# A nanobody against a Spirochaetota phosphoribosyltransferase

The nanobody covers a mixed surface on this phosphoribosyltransferase from Spirochaetota: a hydrophobic patch formed by a helix and a neighbouring strand, bordered by charged side chains.

Target: MKMLEDIKARIREIAFPEIDLIVGIARGGIIPAAMLAGFLKKDLDFIWFQYRNDLHQVVFDSPLCVKLPEKPLSGKKILLVEDRVKTGSTLLKAKEELEKKGGKIISLAVNGKADISLFDENCFPFPWIMNERI

Starting nanobody: QVQLVESGGGLVQPGGSLRLSCAASGFTGRIYIMGWYRQAPGKQRELVARFVLFILANYADSVKGRFTISGDNAKNTVYLQMNSLKPEDTAVYYCNAITFPEDSDDDPYEYWGQGTQVTVSS

Folding the sequences together gives this model.
């Protein structure tokens, strides 16, 4: 189990590259993106994906981007944040969407493989999760 | 059903202050983001401020240092303290909330209030 201070300590150890904007992959990326935005004193936005339409029907084999960041992206160095990377498919899709808008992407995972990995371990609960699944 | 109710708008002179509030009701699950957008006549709706998990504030550049977002998590309410108001702040201000259902449903829902008018003029 990682405590919040373990995650903060890991963030302090990273030599972050130059970043203009932090984008969290909602939902799981919201909290870590907000923490990094506060720590790095950088702007924050989000990208949203969904597997269901407005009628709550499952309609896709892969996630559909339902909302892009509202802040300008063209020419920006973007830290793209995800909480947990397993297959990397969501991270790749998010990167592609942001690159279409002219962003230059550096990925970060709290746990899993990315350009920057805080941890790359077996699955562990995050200290900010209120409702655990099984 | 989920409702967002804004209040606190009005007419104020340049340099004045207003405090908006937005109370969320009728939802299940967790509110992840509450915030304020604004729309002036003939303009696109733009972000003003967000409050992530009632902890981290995020502001548009045009309002940094003048506006402060705060909240009361127990009441699912956010506030926007608007100081040093300028005529260009004149707009309808909309409350926005992003929620996730508390059970196994992962889909986020986005909700909007009906808006409150803020007018800054001499």
């Amino acid at each position: 189990m990682k405590m919040l201070e373990d995650i903060k300590a890991r963030i302090r150890e990273i030599a972050f590259p130059e970043i203009d904007l932090i984008v969290g992959i909602a939902r799981g990326g919201i909290i870590p993106a907000a923490m990094l935005a506060g720590f790095l004193k950088k702007d924050l936005d989000f990208i949203w994906f969904q597997y269901r339409n407005d009628l709550h029907q499952v309609v896709f084999d892969s996630p559909l981007c339902v909302k892009l960041p509202e802040k300008p992206l063209s020419g920006k160095k973007i830290l793209l944040v995800e909480d947990r990377v397993k297959t990397g498919s969501t991270l790749l899709k998010a990167k592609e969407e942001l690159e279409k808008k002219g962003g230059k992407i550096i990925s970060l995972a709290v746990n899993g493989k990315a350009d920057i990995s805080l941890f790359d371990e077996n699955c562990f609960p995050f200290p900010w999760i209120m409702n655990e699944r099984i | 059903q989920v409702q967002l109710v804004e209040s606190g708008g009005g007419l104020v002179q340049p340099g004045g202050s207003l405090r908006l509030s937005c109370a969320a009701s009728g939802f299940t699950g967790r509110i992840y983001i509450m915030g304020w957008y604004r729309q002036a006549p003939g303009k696109q709706r733009e972000l003003v401020a967000r409050f992530v998990l009632f902890i981290l504030a995020n502001y548009a550049d045009s309002v940094k240092g003048r506006f402060t977002i705060s909240g009361d998590n127990a009441k699912n309410t956010v506030y926007l303290q608007m100081n040093s108001l300028k005529p260009e702040d004149t707009a309808v201000y909309y409350c926005n909330a992003i929620t996730f259902p508390e059970d196994s449903d992962d889909d986020p829902y986005e909700y909007w209030g009906q808006g409150t008018q803020v007018t800054v003029s001499s």

All structures and binding outcomes here come from computation, and none has been measured. Numbering runs sequentially along each chain, without an antibody scheme. Each round alters the reference, the best design so far, and is compared with it.

At the start, the binder's CDR1 lies against target Arg27, Ile30, Phe46 and Trp48. CDR2 reaches the helix and Asp45, while CDR3 runs over Arg27 and Trp48 and forms salt bridges with Arg52 and Lys67.

## Round 1: D106E

D106E is predicted to leave the stability of the complex about the same. In CDR3, Asp106 only grazes target Arg27, and glutamate keeps its charge. The variant cannot be placed reliably, so its contacts are unknown. The reference stays.

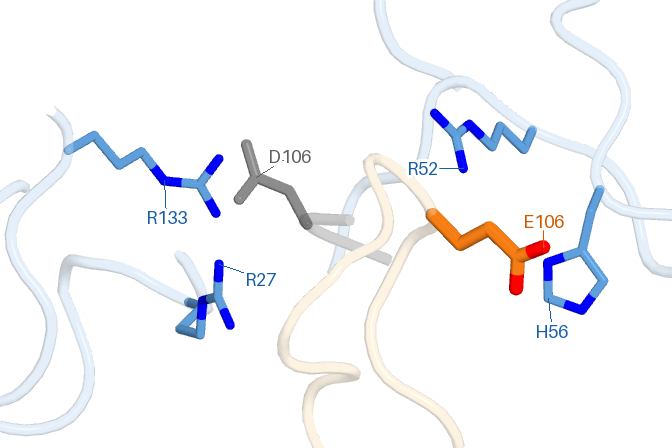
D106E laid onto the earlier pose near target Arg27 and Arg52, with the old side chain gray, the new one orange and target residues blue. Only one of the repeated predictions is pictured each time, with dashes for its possible hydrogen bonds; the description keeps to bonds found in a majority of the models.

## Round 2: Y32N + D105Q

Y32N + D105Q is predicted to destabilize the complex. Binder Tyr32 rests against target Arg27 and Ile30, and binder Asp105 pairs with target Arg52. Losing either the ring or the charge could be costly, but the variant's pose is uncertain. Both changes are dropped.

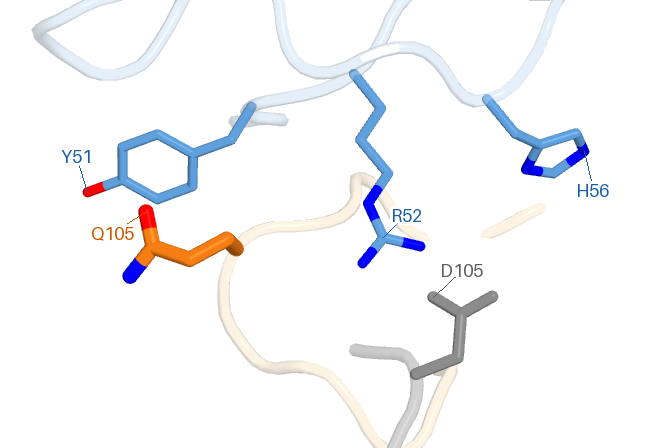
D105Q laid onto the earlier pose near target Tyr51, Arg52 and His56.

## Round 3: I33F + P101E

I33F + P101E is predicted to stabilize the complex greatly. In CDR1, Phe33 keeps the isoleucine's contacts with target Phe46 and Trp48 and also reaches Ile30. Position 101 in CDR3 only brushes target Arg27, before and after.

The pose shifts: binder Arg30, Leu47 and Ile55 meet target Glu132, Glu70 and Ile134 respectively, while binder Phe100 leaves Ile30. A larger ring filling the hydrophobic patch is a plausible explanation, though the changes are not separated. Both enter the reference.

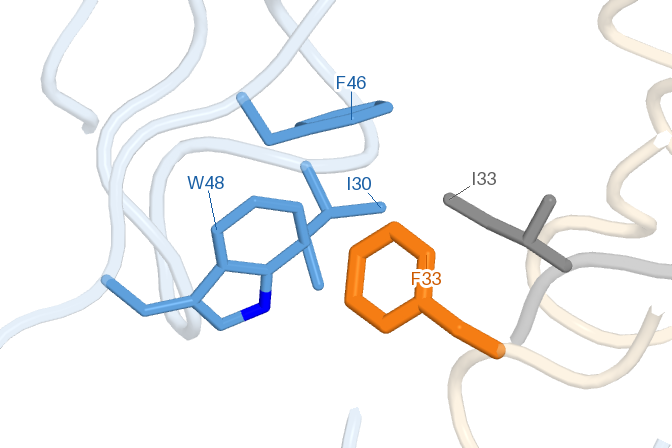
I33F beside target Ile30, Phe46 and Trp48.

## Round 4: Y32A + D107Q

A large destabilization is predicted for Y32A + D107Q. Alanine removes the binder ring lying against target Arg27 and Ile30, and glutamine neutralizes a CDR3 aspartate that touches target Gln50. With no dependable pose, the loss cannot be apportioned. The reference stands.

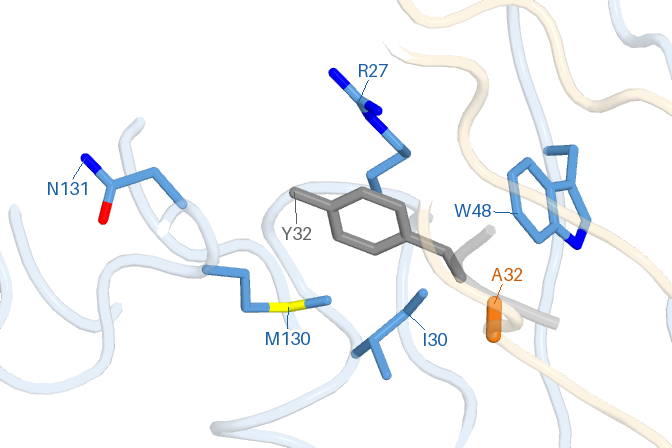
Y32A near target Arg27, Ile30 and Trp48.

## Round 5: F100Y

F100Y is predicted to stabilize the complex by a wide margin. In CDR3, Phe100 touches target Ala26, Arg27 and Trp48, whereas Tyr100 retains only Arg27. Binder Arg30 and Ile55 also lose their recent contacts. A hydroxyl may suit the polar surroundings of an arginine, but the contacts do not explain the gain. Tyr100 is carried forward.

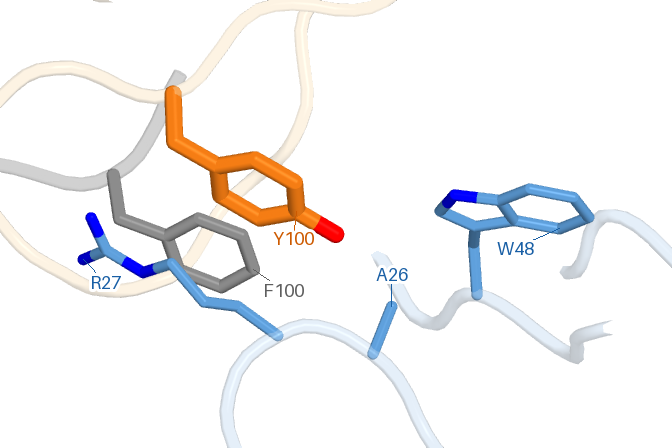
F100Y with target Ala26, Arg27 and Trp48.

## Round 6: E102S + S104D

With E102S + S104D, the prediction is a more stable complex. Binder Glu102 has no lasting contact, while Ser102 makes a backbone hydrogen bond with target Arg27. Position 104 trades a glancing contact with Arg27 for one with Arg52. An unfavorable approach between binder Lys64 and target Lys71 also disappears. CDR3 may sit better against the arginines, through either change. Both join the reference.

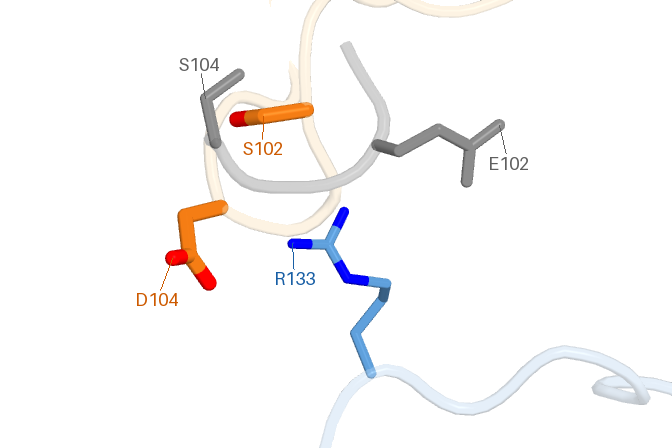
E102S + S104D, shown with target Arg133.

## Round 7: I98M

I98M is predicted to have little effect on stability. Both side chains touch target Trp48 and Lys67, suggesting that this CDR3 site accepts either aliphatic shape. Target Lys71 gains a salt bridge with binder Asp61 but also nears binder Lys64, and these effects may cancel. Ile98 stays.

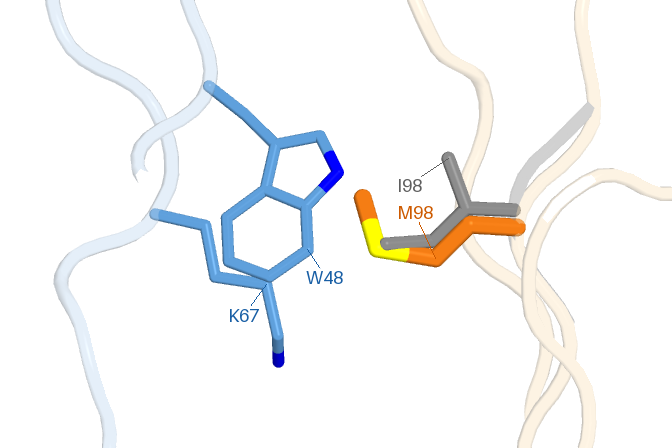
I98M beside target Trp48 and Lys67.

## Round 8: Y100R + S102G

Y100R + S102G is predicted to destabilize the complex severely. Both original residues engage target Arg27. Arginine could bring repulsion there, and glycine could loosen the hydrogen-bonded backbone, but the pose is too uncertain to tell. Neither is kept.

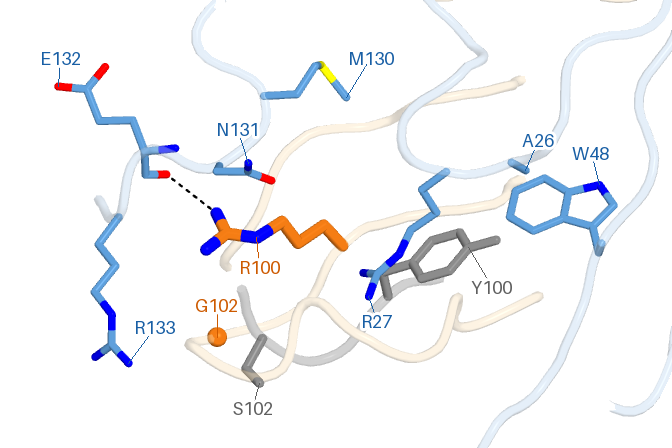
Y100R + S102G near target Ala26, Arg27, Trp48 and Arg133.

## Round 9: Y100F + D104Q

The complex is predicted to be far less stable with Y100F + D104Q. Binder Phe100 touches target Ile30 as well as Arg27, and Gln104 grazes Arg27 instead of Arg52. Meanwhile binder Phe33 loses target Ala26, and binder Tyr37 and Ile98 lose target Lys67. The result agrees with round 5's preference for tyrosine, although the lost charge may contribute. The reference is retained.

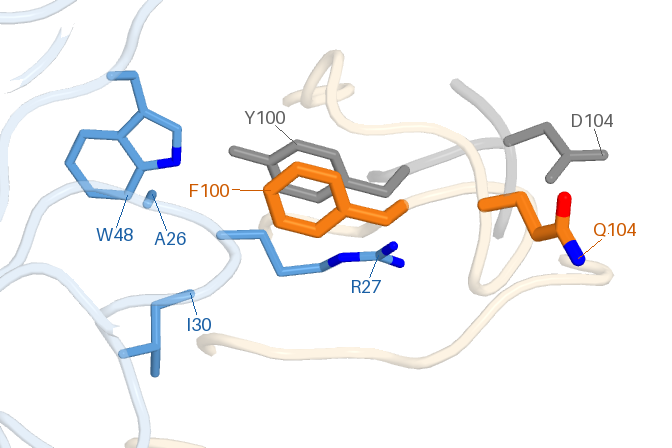
Y100F + D104Q with target Ala26, Arg27, Ile30 and Trp48.

## Round 10: Y32D + Y100W

Y32D + Y100W is predicted to destabilize the complex strongly. Binder Asp32 replaces the tyrosine's hydrogen bond to target Arg27 with a salt bridge. Trp100 adds contacts with target Ala26 and Trp48 and a backbone hydrogen bond to Arg27.

However, binder Arg30 now approaches Arg27, the Lys64 repulsion returns, and binder Tyr37 and Ile98 lose their contacts with Lys67. The local gains seem to come at the expense of the wider fit. Both changes are discarded.

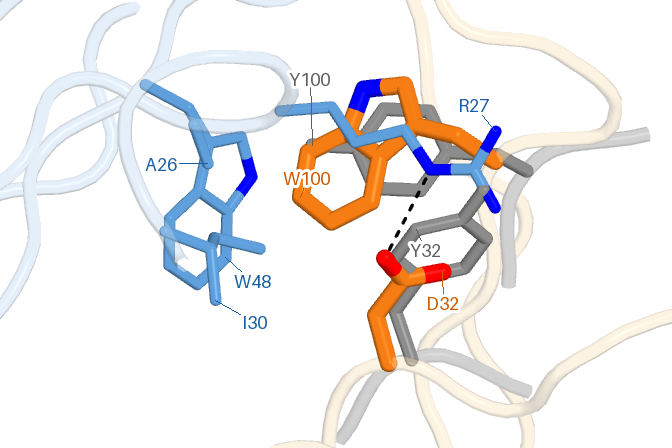
Y32D + Y100W around target Ala26, Arg27, Ile30 and Trp48.

## Round 11: F33I + Y100F

For F33I + Y100F, the prediction is a steep fall in stability. Binder Ile33 keeps target Phe46 and Trp48 but gives up Ala26 and Ile30. Phe100 spreads onto Ile30 and Trp48, apparently without compensating, and binder Asp105 loses its backbone hydrogen bond to Arg27. Neither reversion is adopted.

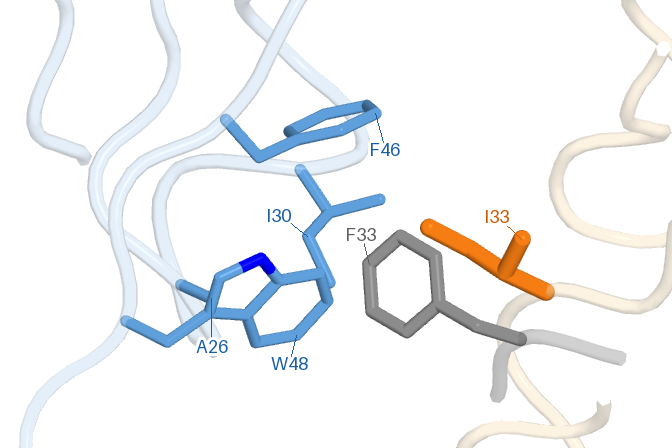
F33I with target Ala26, Ile30, Phe46 and Trp48.

## Round 12: F33Q + P108R

F33Q + P108R is predicted to destabilize the complex greatly. Binder Phe33 and the CDR3 residue Pro108 both lie against target Trp48. Polar replacements probably suit that ring poorly, and losing proline may relax the loop, though no reliable pose supports either idea. The reference holds.

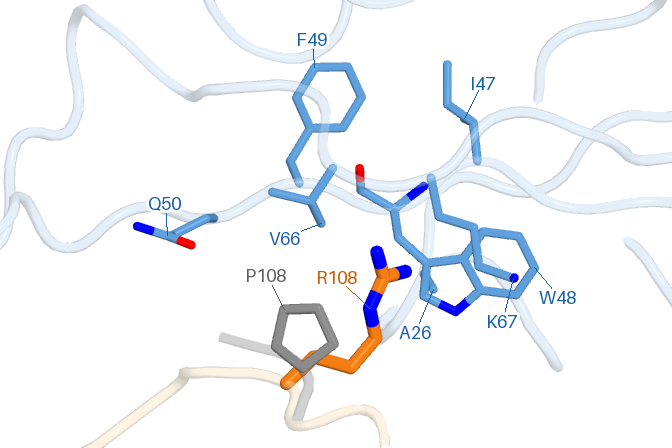
P108R laid onto the earlier pose near target Trp48, Gln50 and Lys67.

## Round 13: F33A + D104S

A much less stable complex is predicted with F33A + D104S. Binder Ala33 touches only target Trp48, losing Ala26, Ile30 and Phe46, while Ser104 brushes Arg27 instead of Arg52. Binder Val52 and Leu56 gain contacts with the helix, but these seem insufficient to replace the ring. The pair is dropped.

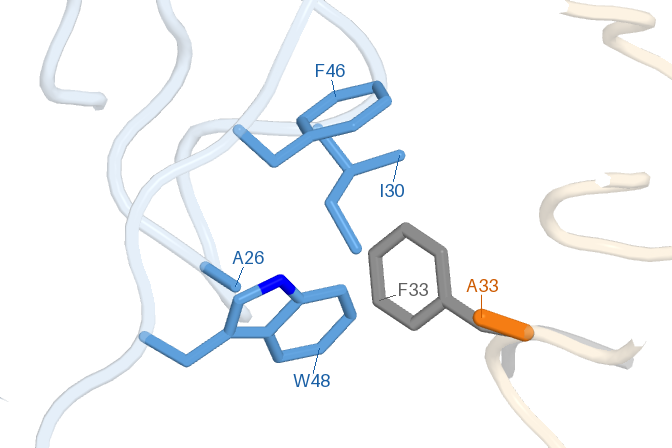
F33A with target Ala26, Ile30, Phe46 and Trp48.

## Round 14: F33I + D105E

F33I + D105E is predicted to destabilize the complex sharply. Binder Ile33 again falls short of target Ala26 and Ile30. Glu105 keeps the charge yet loses both the Arg52 salt bridge and the backbone hydrogen bond to Arg27, so side-chain length may matter. Binder Tyr32 also loses its hydrogen bond to Arg27. Neither change is retained.

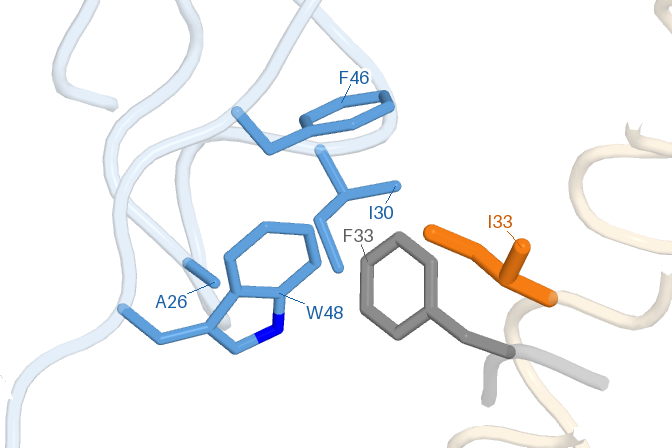
F33I, in the variant also carrying D105E, with target Ala26, Ile30, Phe46 and Trp48.

## Round 15: L56Q + D106S

Stability is predicted to drop greatly with L56Q + D106S. In CDR2, Gln56 sits closer than leucine to target Ala34 and Leu44, bringing a polar group to nonpolar neighbours. Binder Asp106, peripheral in round 1, by now forms a salt bridge with target Arg27 and rests against Tyr51. Serine leaves only faint contacts. Either change could be responsible, and the reference stays.

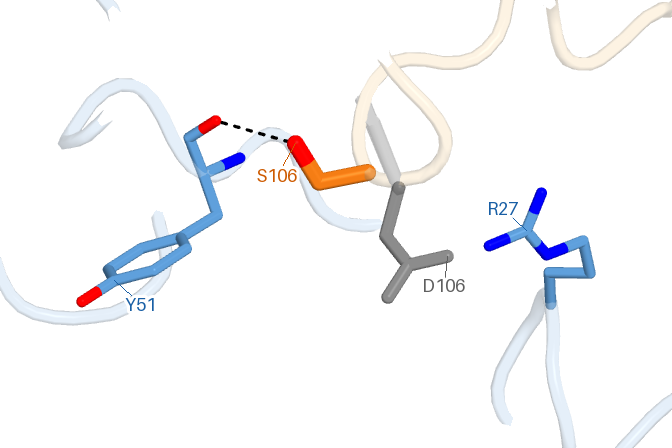
D106S near target Arg27 and Tyr51.

## Round 16: Y100I

Y100I alone is predicted to destabilize the complex severely. Binder Ile100 touches target Trp48 as well as Arg27, but binder Phe33, Asp106 and Glu110 lose packing against target Ala26, Tyr51 and Lys67 respectively. Tyrosine may help seat the surrounding loops in a way the branched side chain cannot. Tyr100 stays.

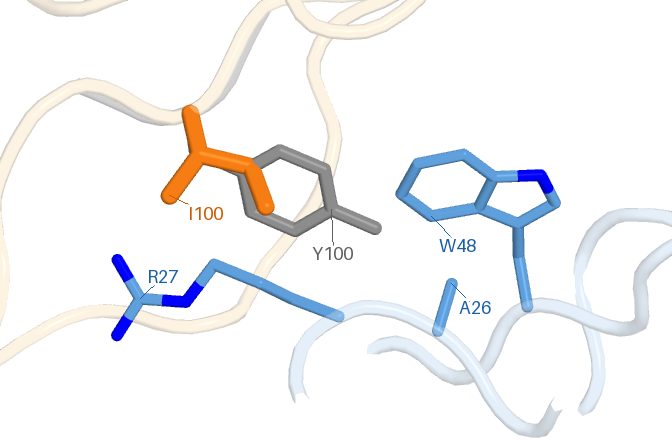
Y100I with target Ala26, Arg27 and Trp48.

## The resulting design

The best design is the reference from round 6, carrying I33F + F100Y + P101E + E102S + S104D. It is predicted to form a far more stable complex than the starting nanobody, with a confidently modelled interface.

Final nanobody: QVQLVESGGGLVQPGGSLRLSCAASGFTGRIYFMGWYRQAPGKQRELVARFVLFILANYADSVKGRFTISGDNAKNTVYLQMNSLKPEDTAVYYCNAITYESDDDDDPYEYWGQGTQVTVSS

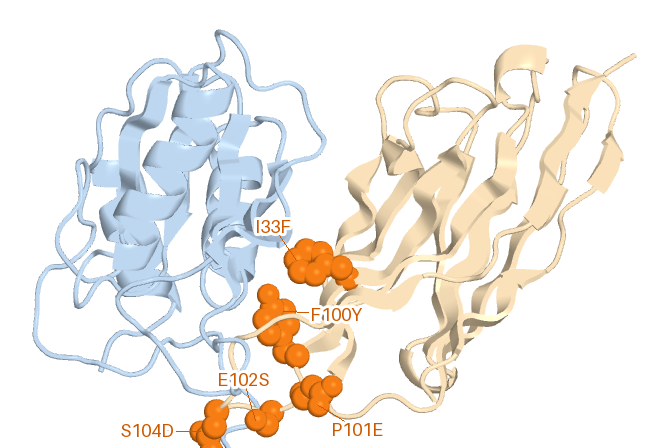
The whole final complex, with the target pale blue, the binder pale orange and side chains that differ from the start as orange spheres.

## What this target wants

Over the hydrophobic patch of target Ala26, Ile30, Phe46 and Trp48, the predictions favor phenylalanine at binder position 33. Every smaller or polar replacement fares worse, though always alongside another change. Binder Val52, Leu53, Ile98 and Pro108 supply the surrounding nonpolar contacts, and methionine is tolerated at 98.

Around target Arg27, they favor tyrosines at binder positions 32 and 100. The evidence is firmest at 100, where single changes put tyrosine well ahead of phenylalanine and isoleucine. Ser102 with Asp104 is favored as a pair.

The charged border is modelled with complementary partners: binder Asp105 for target Arg52, Asp106 for Arg27, Glu110 for Lys67 and Arg50 for Asp45. Framework Tyr37 adds hydrogen bonds to target Lys67 and Glu70.

The predictions argue against shrinking the aromatic side chains, neutralizing the CDR3 aspartates or bringing positive charge toward Arg27, although these lessons come from paired changes. They also caution against adding contacts at one position at the cost of the fit elsewhere.